The target was glutathione S-transferase from an Oceanospirillaceae bacterium.

Target sequence: MFRGEVAMQLIIGNQNYSSWSMRPWVAMTHFGIDFETIKLRLFTPEFYQQLSAYTSANTVPVLIDKKLGCIADSLAILETLAEQYPQMWPQDPVLRAQARSVCARMHSGFFAMRGEMPMNCRAQQRQLQITDACAKDIAAVQSLWQECRELTAKLGGGSDGYLFGDFSIADAFFAPVVIRLQGYAVSTTPPTQQYMQLMLATPAVAAWVAAGQAEEDILAQDEVGIK

Starting minibinder sequence: MDFFLARFRDDREAVRELRRYMRELMARAGSDDDREYLERLMEEIMRELEEVIRAKDDDEEARRALLERAFHILYRLYLI

In silico complex, binder last:
Amino acid sequence: MFRGEVAMQLIIGNQNYSSWSMRPWVAMTHFGIDFETIKLRLFTPEFYQQLSAYTSANTVPVLIDKKLGCIADSLAILETLAEQYPQMWPQDPVLRAQARSVCARMHSGFFAMRGEMPMNCRAQQRQLQITDACAKDIAAVQSLWQECRELTAKLGGGSDGYLFGDFSIADAFFAPVVIRLQGYAVSTTPPTQQYMQLMLATPAVAAWVAAGQAEEDILAQDEVGIK
Amino acid sequence: MDFFLARFRDDREAVRELRRYMRELMARAGSDDDREYLERLMEEIMRELEEVIRAKDDDEEARRALLERAFHILYRLYLI
């Protein structure tokens, strides 16, 4: 007997632009969590009106769960889900600690890259002049990815897979950076390019990107760079 | 065009909220480099806003456009 009831809903913004929404959406999709997507159009009156019923911070994403209520913030959402789906984090405790650490670093850093290279699934290698701070962020994130993969290899995993072996919350957290590095003409190393291709080929990531590319809404302030 | 600012009663409320977001983003900076970047960005935004407010003709369109850009940037970094 079928039940038509969905236990969880995820409120997101425009998939072409909302990096914060991408993180839990990709993770939940990859791990086969049953949920319904509610998409709101960024920077419209309706977005703020509808969202205020769920959170005082007026942010996306928001997880709506029958038992837990409304949970804002991508990292909080994913940590909450990981209590039910522990496979979302690396199983090895050393890798899992580092996965949490790099997620926190992404959550609270790389602001020059995030500000100067807005996520745009429709953008492909656009010409963009960046500051030294942004170039430093791009170099730092590539070094961080390499450190994660090197630690994984040291502990018996492969050296050319996801950041901590199998796909985890850490990869979902950096998926928006993969889109940023693909969207603008910036220098990346061969290992970074290989990781980006792996991530872009990941079905949950590909599904997000395709949906974002199909969207018609244009946020002029996020359309940077010259094609 | 002014869809974001329509949620505020007036520009004074918008500036107050902008200051709140700026403080929250500064508090979340995870490194000295990130904090320095945000400090320069916030100082520039507030300086430009002060210059527009001080203008004898008080260019309302310029003030609102600057507020809109400032909120968009902070929202992108912090909220969306």
């Amino acid at each position: 007997m079928f039940r038509g009831e969905v236990a969880m809903q995820l409120i997101i913004g425009n998939q072409n632009y909302s990096s914060w929404s991408m993180r839990p959406w990709v993770a939940m999709t990859h791990f086969g969590i049953d949920f319904e997507t509610i998409k709101l159009r960024l920077f419209t009156p309706e977005f703020y009106q509808q969202l205020s019923a769920y959170t005082s911070a007026n942010t996306v994403p928001v997880l709506i769960d029958k038992k837990l209520g409304c949970i804002a913030d991508s990292l909080a959402i994913l940590e909450t889900l990981a209590e039910q789906y522990p496979q979302m984090w690396p199983q090895d405790p050393v890798l899992r600690a580092q996965a949490r650490s790099v997620c926190a670093r992404m959550h609270s850093g790389f602001f020059a890259m995030r500000g100067e290279m807005p996520m745009n699934c429709r953008a492909q290698q656009r010409q963009l002049q960046i500051t030294d701070a942004c170039a430093k962020d791009i170099a730092a994130v590539q070094s961080l990815w390499q450190e994660c993969r090197e630690l994984t290899a040291k502990l018996g995993g492969g050296s050319d897979g996801y950041l901590f072996g199998d796909f985890s919350i850490a990869d979902a957290f950096f998926a928006p950076v993969v889109i940023r590095l693909q969207g603008y003409a910036v220098s990346t190393t061969p290992p970074t390019q290989q990781y980006m291709q792996l991530m872009l080929a990941t079905p949950a990531v590909a599904a997000w990107v395709a949906a974002g590319q199909a969207e018609e809404d244009i946020l002029a302030q996020d359309e940077v760079g010259i094609k | 065009m002014d869809f974001f600012l329509a949620r505020f009663r007036d520009d004074r409320e918008a500036v107050r909220e902008l200051r709140r977001y700026m403080r929250e983003l500064m508090a979340r900076a995870g490194s000295d480099d990130d904090r320095e970047y945000l400090e320069r960005l916030m100082e520039e935004i507030m300086r430009e806003l002060e210059e527009v407010i001080r203008a004898k003709d008080d260019d309302e369109e310029a003030r609102r456009a600057l507020l809109e850009r400032a909120f968009h940037i902070l929202y992108r970094l912090y909220l969306i």

All structures and binding effects described here were predicted computationally, and none was measured.

## Trial 1

The binder received Ala29Met and His72Asn. Loop residue Ala29 had grazed target Ser108 and Phe111, while His72, in helix 4, had contacted target Phe43 and Gln221 and hydrogen-bonded to Asp222. Carrying both swaps, the binder was predicted to bind far worse than the parent sequence. It could not be placed reliably on the target, leaving the cause unresolved.

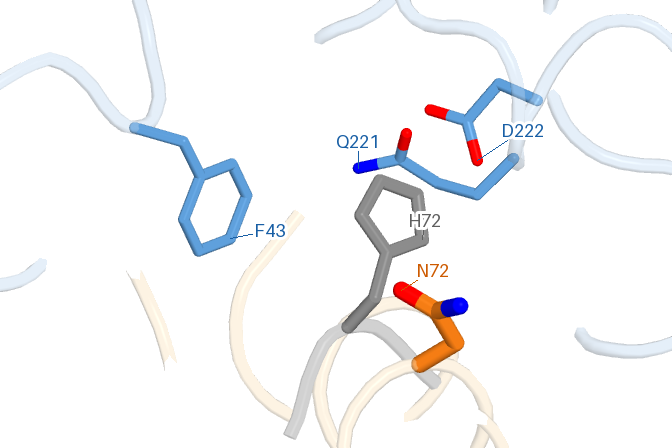
His72Asn near target Phe43, Gln221 and Asp222, with the old side chain gray, the new one orange and target residues blue. Each close-up shows one of several predicted models, with close polar atoms joined by dashes; the text counts only contacts that most of the models share.

## Trial 2

This trial combined Phe3Leu in helix 1 with Arg69Leu, Arg76Lys and Leu79Phe in helix 4. On the target, Phe3 had covered Phe43, Thr44 and Pro45, Arg69 had brushed Gln221, and Leu79 had touched Thr59. Arg76 had contacted target Pro118, hydrogen-bonded to the Gly115 backbone and formed a salt bridge with Asp222. The predicted binding outlook was neutral. Leu3 kept only target Pro45, Leu69 met Gln221 and Phe79 stayed against Thr59. Lys76 preserved the salt bridge, suggesting that another positive side chain could serve there.

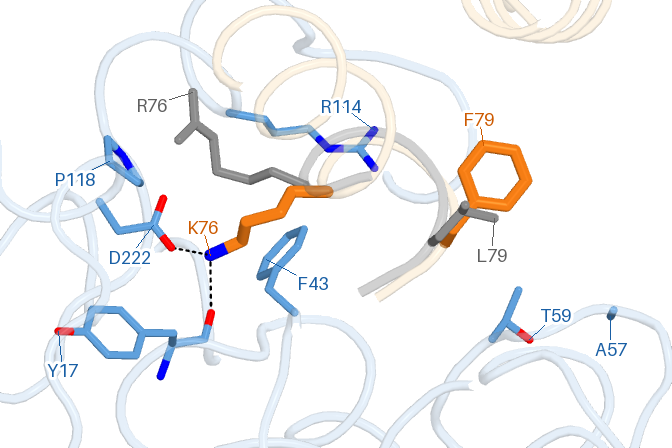
Arg76Lys and Leu79Phe near target Tyr17, Phe43, Thr59 and Asp222.

## Trial 3

Phe3Glu and Phe4Gln replaced two rings that had rested on target residues 43 to 45 and Tyr48, respectively. No net effect on binding was predicted. Glu3 retained target Pro45 and formed a backbone hydrogen bond with Phe43, while Gln4 lay against Phe43 and Tyr48. This patch apparently did not require aromatic partners.

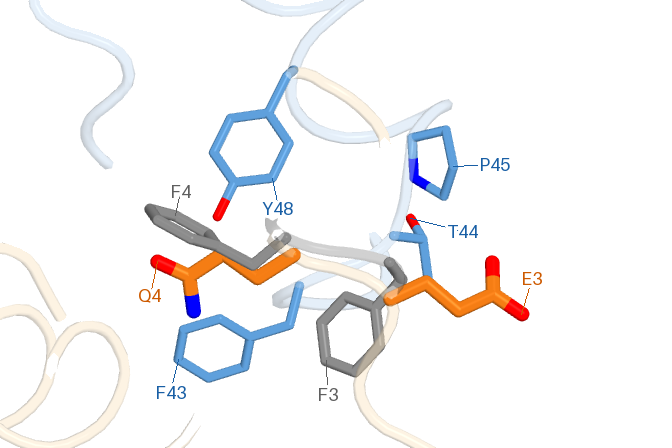
Phe3Glu and Phe4Gln beside target Phe43, Thr44, Pro45 and Tyr48.

## Trial 4

Asp33Gln and Tyr37Ile in helix 3 accompanied Arg76Asn and Leu79Met. Asp33 and Arg76 had formed salt bridges with target Lys136 and Asp222, Tyr37 had covered target Phe111 and Ala112, and Leu79 had met target Thr59. Introducing these swaps lowered predicted binding sharply. No dependable bound arrangement emerged. Removing two charge pairs and an aromatic ring together may have been too costly.

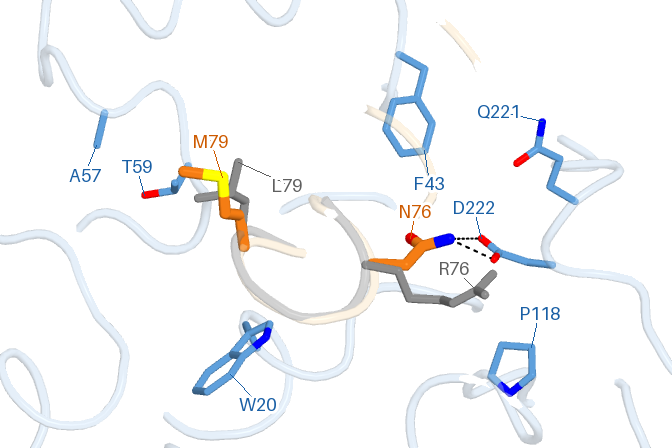
Arg76Asn and Leu79Met near target Thr59, Pro118 and Asp222.

## Trial 5

The swaps were Arg28Met, in helix 2, and Leu79Ile. Arg28 had hydrogen-bonded through its backbone to target Ser108, and Leu79 had adjoined target Thr59. The pair helped predicted binding, and this design became the parent sequence. Met28 kept the backbone bond and added packing against target Ser108 and Phe111, plausibly because its flexible, nonpolar side chain suited that surface. Ile79 retained target Thr59, and binder Tyr37 reached target Ala133. Neither swap was tested alone.

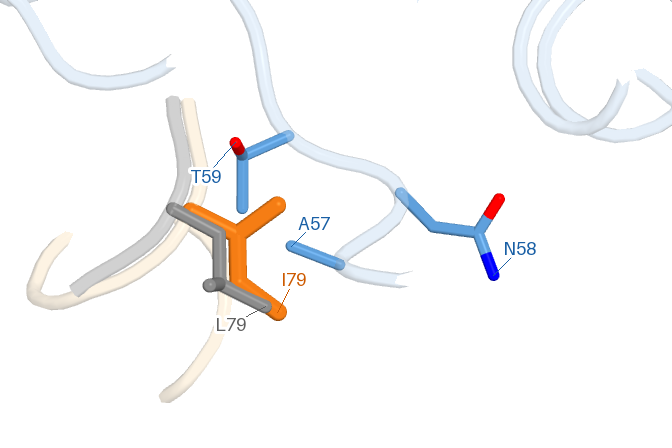
Leu79Ile beside target Ala57, Asn58 and Thr59.

## Trial 6

Met28His and His72Trp altered the residues lying against target Ser108 and Phe111 and against target Phe43, Gln221 and Asp222, respectively. With them, the binder was expected to bind far worse than the parent sequence. His28 only skimmed target Ser108, and Trp72 kept its neighbors but lacked the hydrogen bond to target Asp222. Lost packing at position 28 or the bulk of tryptophan may have contributed.

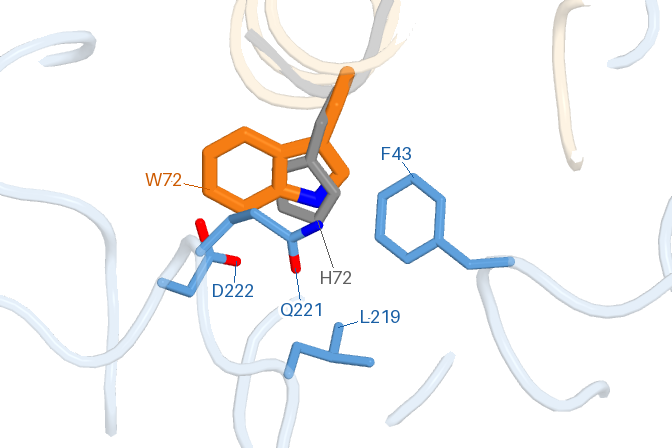
His72Trp among target Phe43, Leu219, Gln221 and Asp222.

## Trial 7

Phe3Trp was paired with Tyr37Met. Phe3 had spanned target residues 43 to 45, while Tyr37 had contacted target Phe111, Ala112 and Ala133 and hydrogen-bonded to Glu116. The computed outlook for binding was negative. Trp3 extended to target Tyr48, but Met37 lost Ala133 and Glu116. The missing ring and hydroxyl at position 37 offered the likelier explanation.

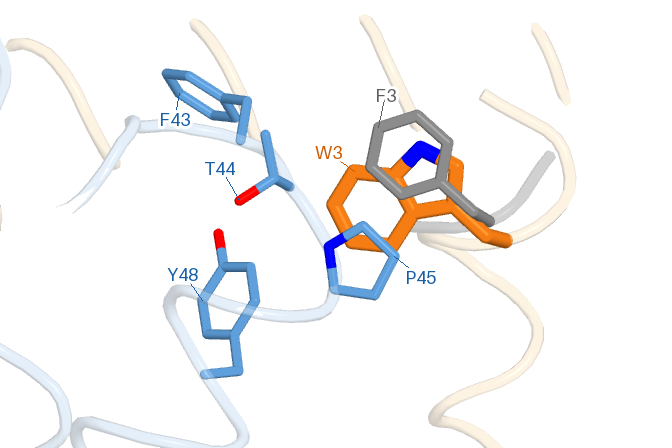
Phe3Trp beside target Phe43, Thr44, Pro45 and Tyr48.

## Trial 8

Asp34Glu and Leu38Phe enlarged two helix 3 residues that had touched target Phe111. Asp34 had also hydrogen-bonded to the backbone of target Phe110 and Phe111, despite lying near the like-charged Asp137. A large impairment of binding was predicted. Glu34 lost the bond to target Phe111, and Phe38 made no lasting target contact. Binder Met28 also left target Phe111, suggesting that the larger side chains disturbed a close fit.

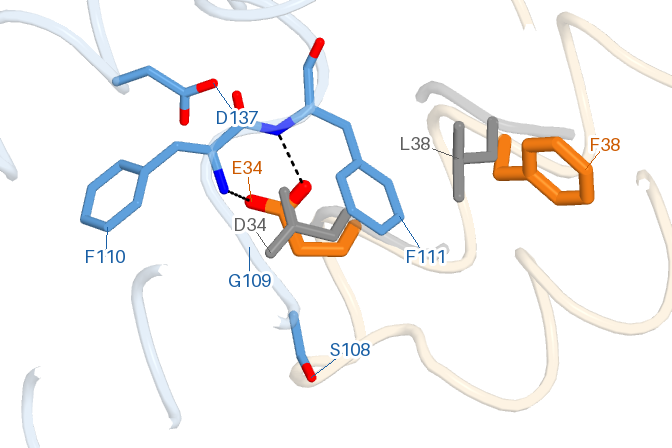
Asp34Glu and Leu38Phe near target Gly109, Phe110, Phe111 and Asp137.

## Trial 9

Glu68Lys and Arg76Glu reversed two charges in helix 4. Glu68 had scarcely reached target Gln221, whereas Arg76 had engaged target Gly115, Pro118 and Asp222. Introducing the pair lowered modelled binding. Lys68 had no stable target partner. Glu76 kept target Pro118 but lost Gly115 and placed a negative charge near Asp222, probably turning attraction into repulsion.

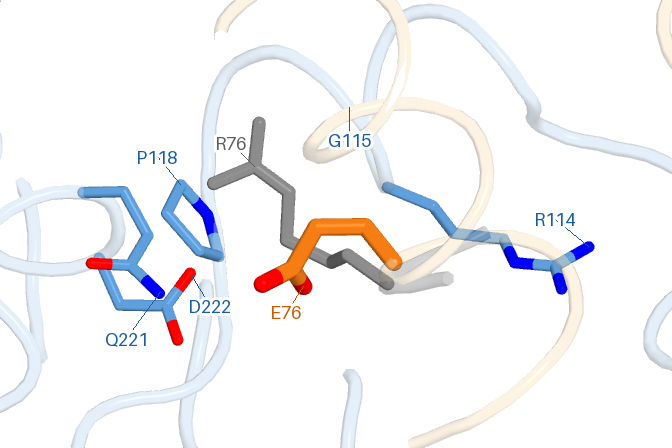
Arg76Glu near target Gly115, Pro118 and Asp222.

## Trial 10

Tyr37His and His72Gly replaced the hydrogen-bonding partners of target Glu116 and Asp222, respectively. These swaps hurt predicted binding. His37 retained target Phe111 and Ala112 but lost Ala133 and Glu116, much as methionine had, and Gly72 only brushed target Gln221. Histidine was probably too short to replace tyrosine, and glycine may also have loosened helix 4.

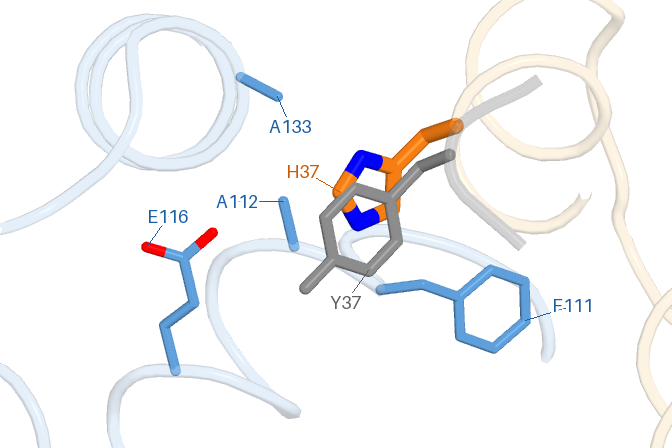
Tyr37His near target Phe111, Ala112, Glu116 and Ala133.

## Trial 11

Leu25Val shortened a helix 2 residue resting on target Phe111, and Tyr78Leu replaced a helix 4 residue that had grazed target Trp20. Carrying both, the binder was predicted to bind like the parent sequence. Val25 receded to a marginal contact, and Leu78 remained peripheral. Neither original side chain appeared essential.

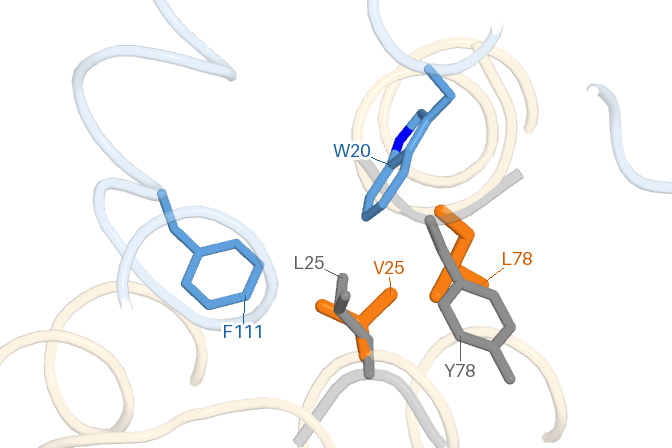
Leu25Val and Tyr78Leu near target Phe111 and Trp20.

## Trial 12

Phe4Glu accompanied His72Thr. Phe4 had lain against target Phe43 and Tyr48, and His72 against target Phe43, Gln221 and Asp222. The expected binding outlook was neutral. Glu4 and binder Tyr75 both hydrogen-bonded to target Tyr48, while Thr72 kept only Gln221. The new bonds may have offset the losses, and the histidine's bond to target Asp222 was evidently dispensable.

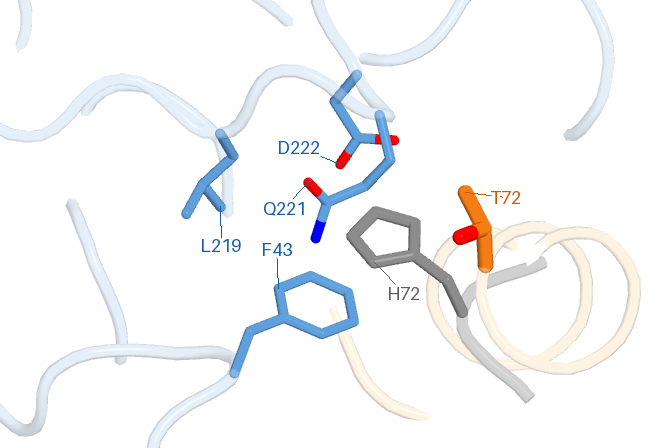
His72Thr near target Phe43, Leu219, Gln221 and Asp222.

## Trial 13

Phe4Glu returned with Gly30Ala, Leu38Ile and His72Val. Phe4 and His72 had the contacts just described, loop residue Gly30 had shared a backbone hydrogen bond with target Ser108, and Leu38 had touched target Phe111. An enhancement of binding was predicted, and all four swaps entered the parent sequence. Ala30 kept its bond and added contact with target Arg105 and Ser108, Ile38 retained Phe111, and Val72 met Gln221. Glu4 again bonded to target Tyr48. Because Glu4 had also featured in the neutral trial 12, the gain probably involved Ala30's added methyl, Ile38 or the nonpolar Val72.

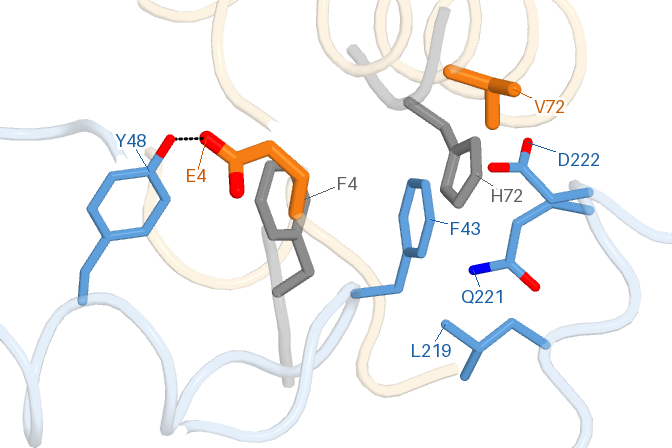
His72Val and Phe4Glu near target Phe43, Tyr48, Gln221 and Asp222.

## Trial 14

Tyr21Val, in helix 2, was combined with Ile38Phe. Tyr21 had skimmed target Asn58, and Ile38 had contacted target Phe111. Introducing them reduced computed binding. Val21 made no persistent target contact. Phe38 did reach target Phe111, but binder Leu25 lost it. Together with trial 8, this suggested that a ring at position 38 disturbed neighboring packing, although that swap was never isolated.

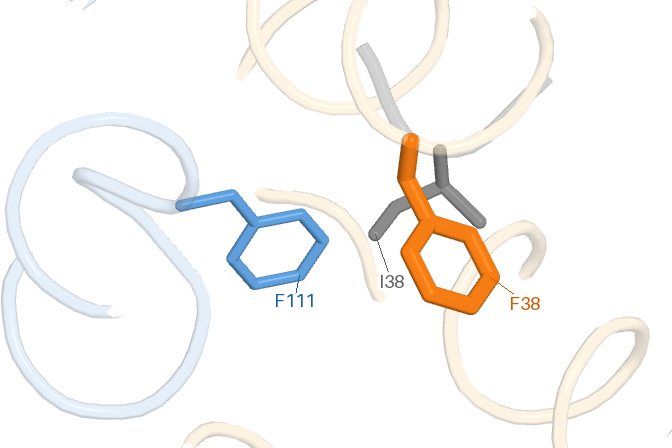
Ile38Phe beside target Phe111.

## Trial 15

Ala70Gly changed a helix 4 residue without steady target contact, and Ile80Leu changed the final residue. Ile80 had touched target Leu42 and Phe43 and hydrogen-bonded through its backbone to Ser18, Ser19 and Trp20. The swaps helped predicted binding and were carried into the parent sequence. Leu80 lay against target Tyr17 and Phe43 and kept backbone bonds to Ser19 and Trp20, while binder Ile79 moved from target Thr59 to Phe43. Leucine's different branching may have seated the terminus better among these rings. Gly70 remained off the interface, so contacts did not reveal its role.

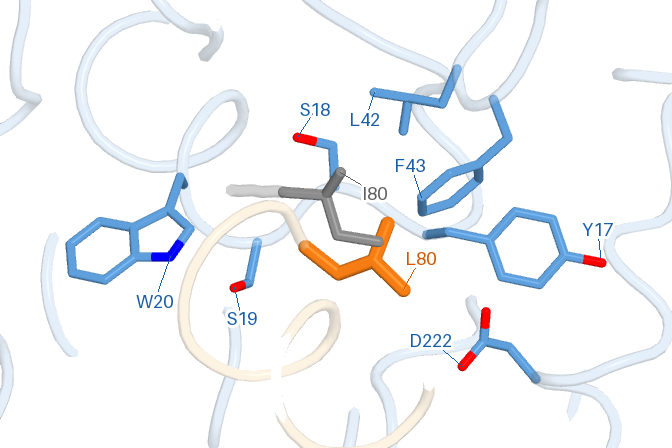
Ile80Leu among target Tyr17, Ser19, Trp20, Leu42 and Phe43.

## Trial 16

Asp33Glu lengthened the salt-bridge partner of target Lys136, and Tyr78Ile replaced a residue in slight contact with target Trp20 and Thr59. Carrying these swaps, the binder was expected to bind like the parent sequence, which was retained. Glu33 lost the salt bridge and Ile78 stayed marginal, implying that neither position contributed much.

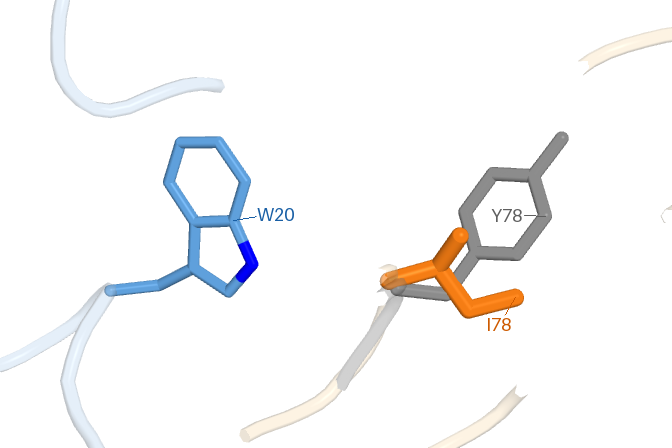
Tyr78Ile beside target Trp20.

## Final design and target preferences

The best design came from trial 15 and carried Phe4Glu, Arg28Met, Gly30Ala, Leu38Ile, Ala70Gly, His72Val, Leu79Ile and Ile80Leu. It was predicted to bind far better than the starting binder, with a confidently modelled interface.

Final sequence: MDFELARFRDDREAVRELRRYMRELMAMAASDDDREYIERLMEEIMRELEEVIRAKDDDEEARRALLERGFVILYRLYIL

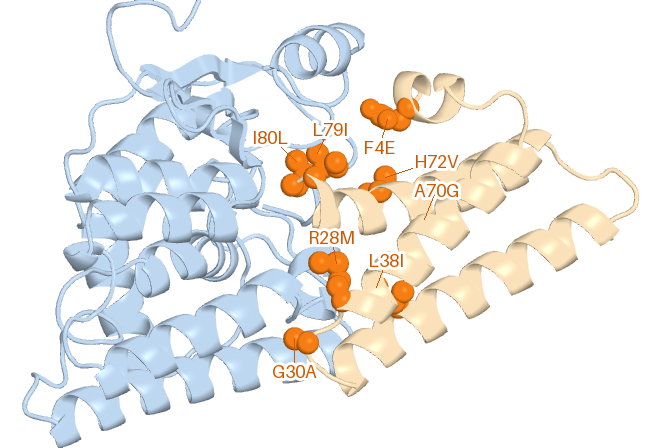
The final complex, with the target pale blue, the binder pale orange and side chains differing from the start as orange spheres.

The predictions favored a close fit around target Phe111, with binder Asp34 bonding to the target backbone, Tyr37 reaching target Glu116 and Ala133, and aliphatic side chains at binder positions 25 and 38. Binder Met28 and Ala30 suited the adjacent target Ser108.

At the binder's C-terminal end, they favored a positive residue at 76 facing target Asp222, a compact valine at 72, and Ile79 and Leu80 against target Phe43. Binder Leu77, never varied, contacted target Phe111 and Arg114. Binder positions 3 and 4 accepted polar residues, and 33 and 78 tolerated conservative or aliphatic replacements, respectively.

Although every swap was tested in combination, the predictions argued against replacing binder Tyr37, lengthening Asp34, placing phenylalanine at 38, using asparagine, tryptophan or glycine at 72, or removing the positive charge at 76.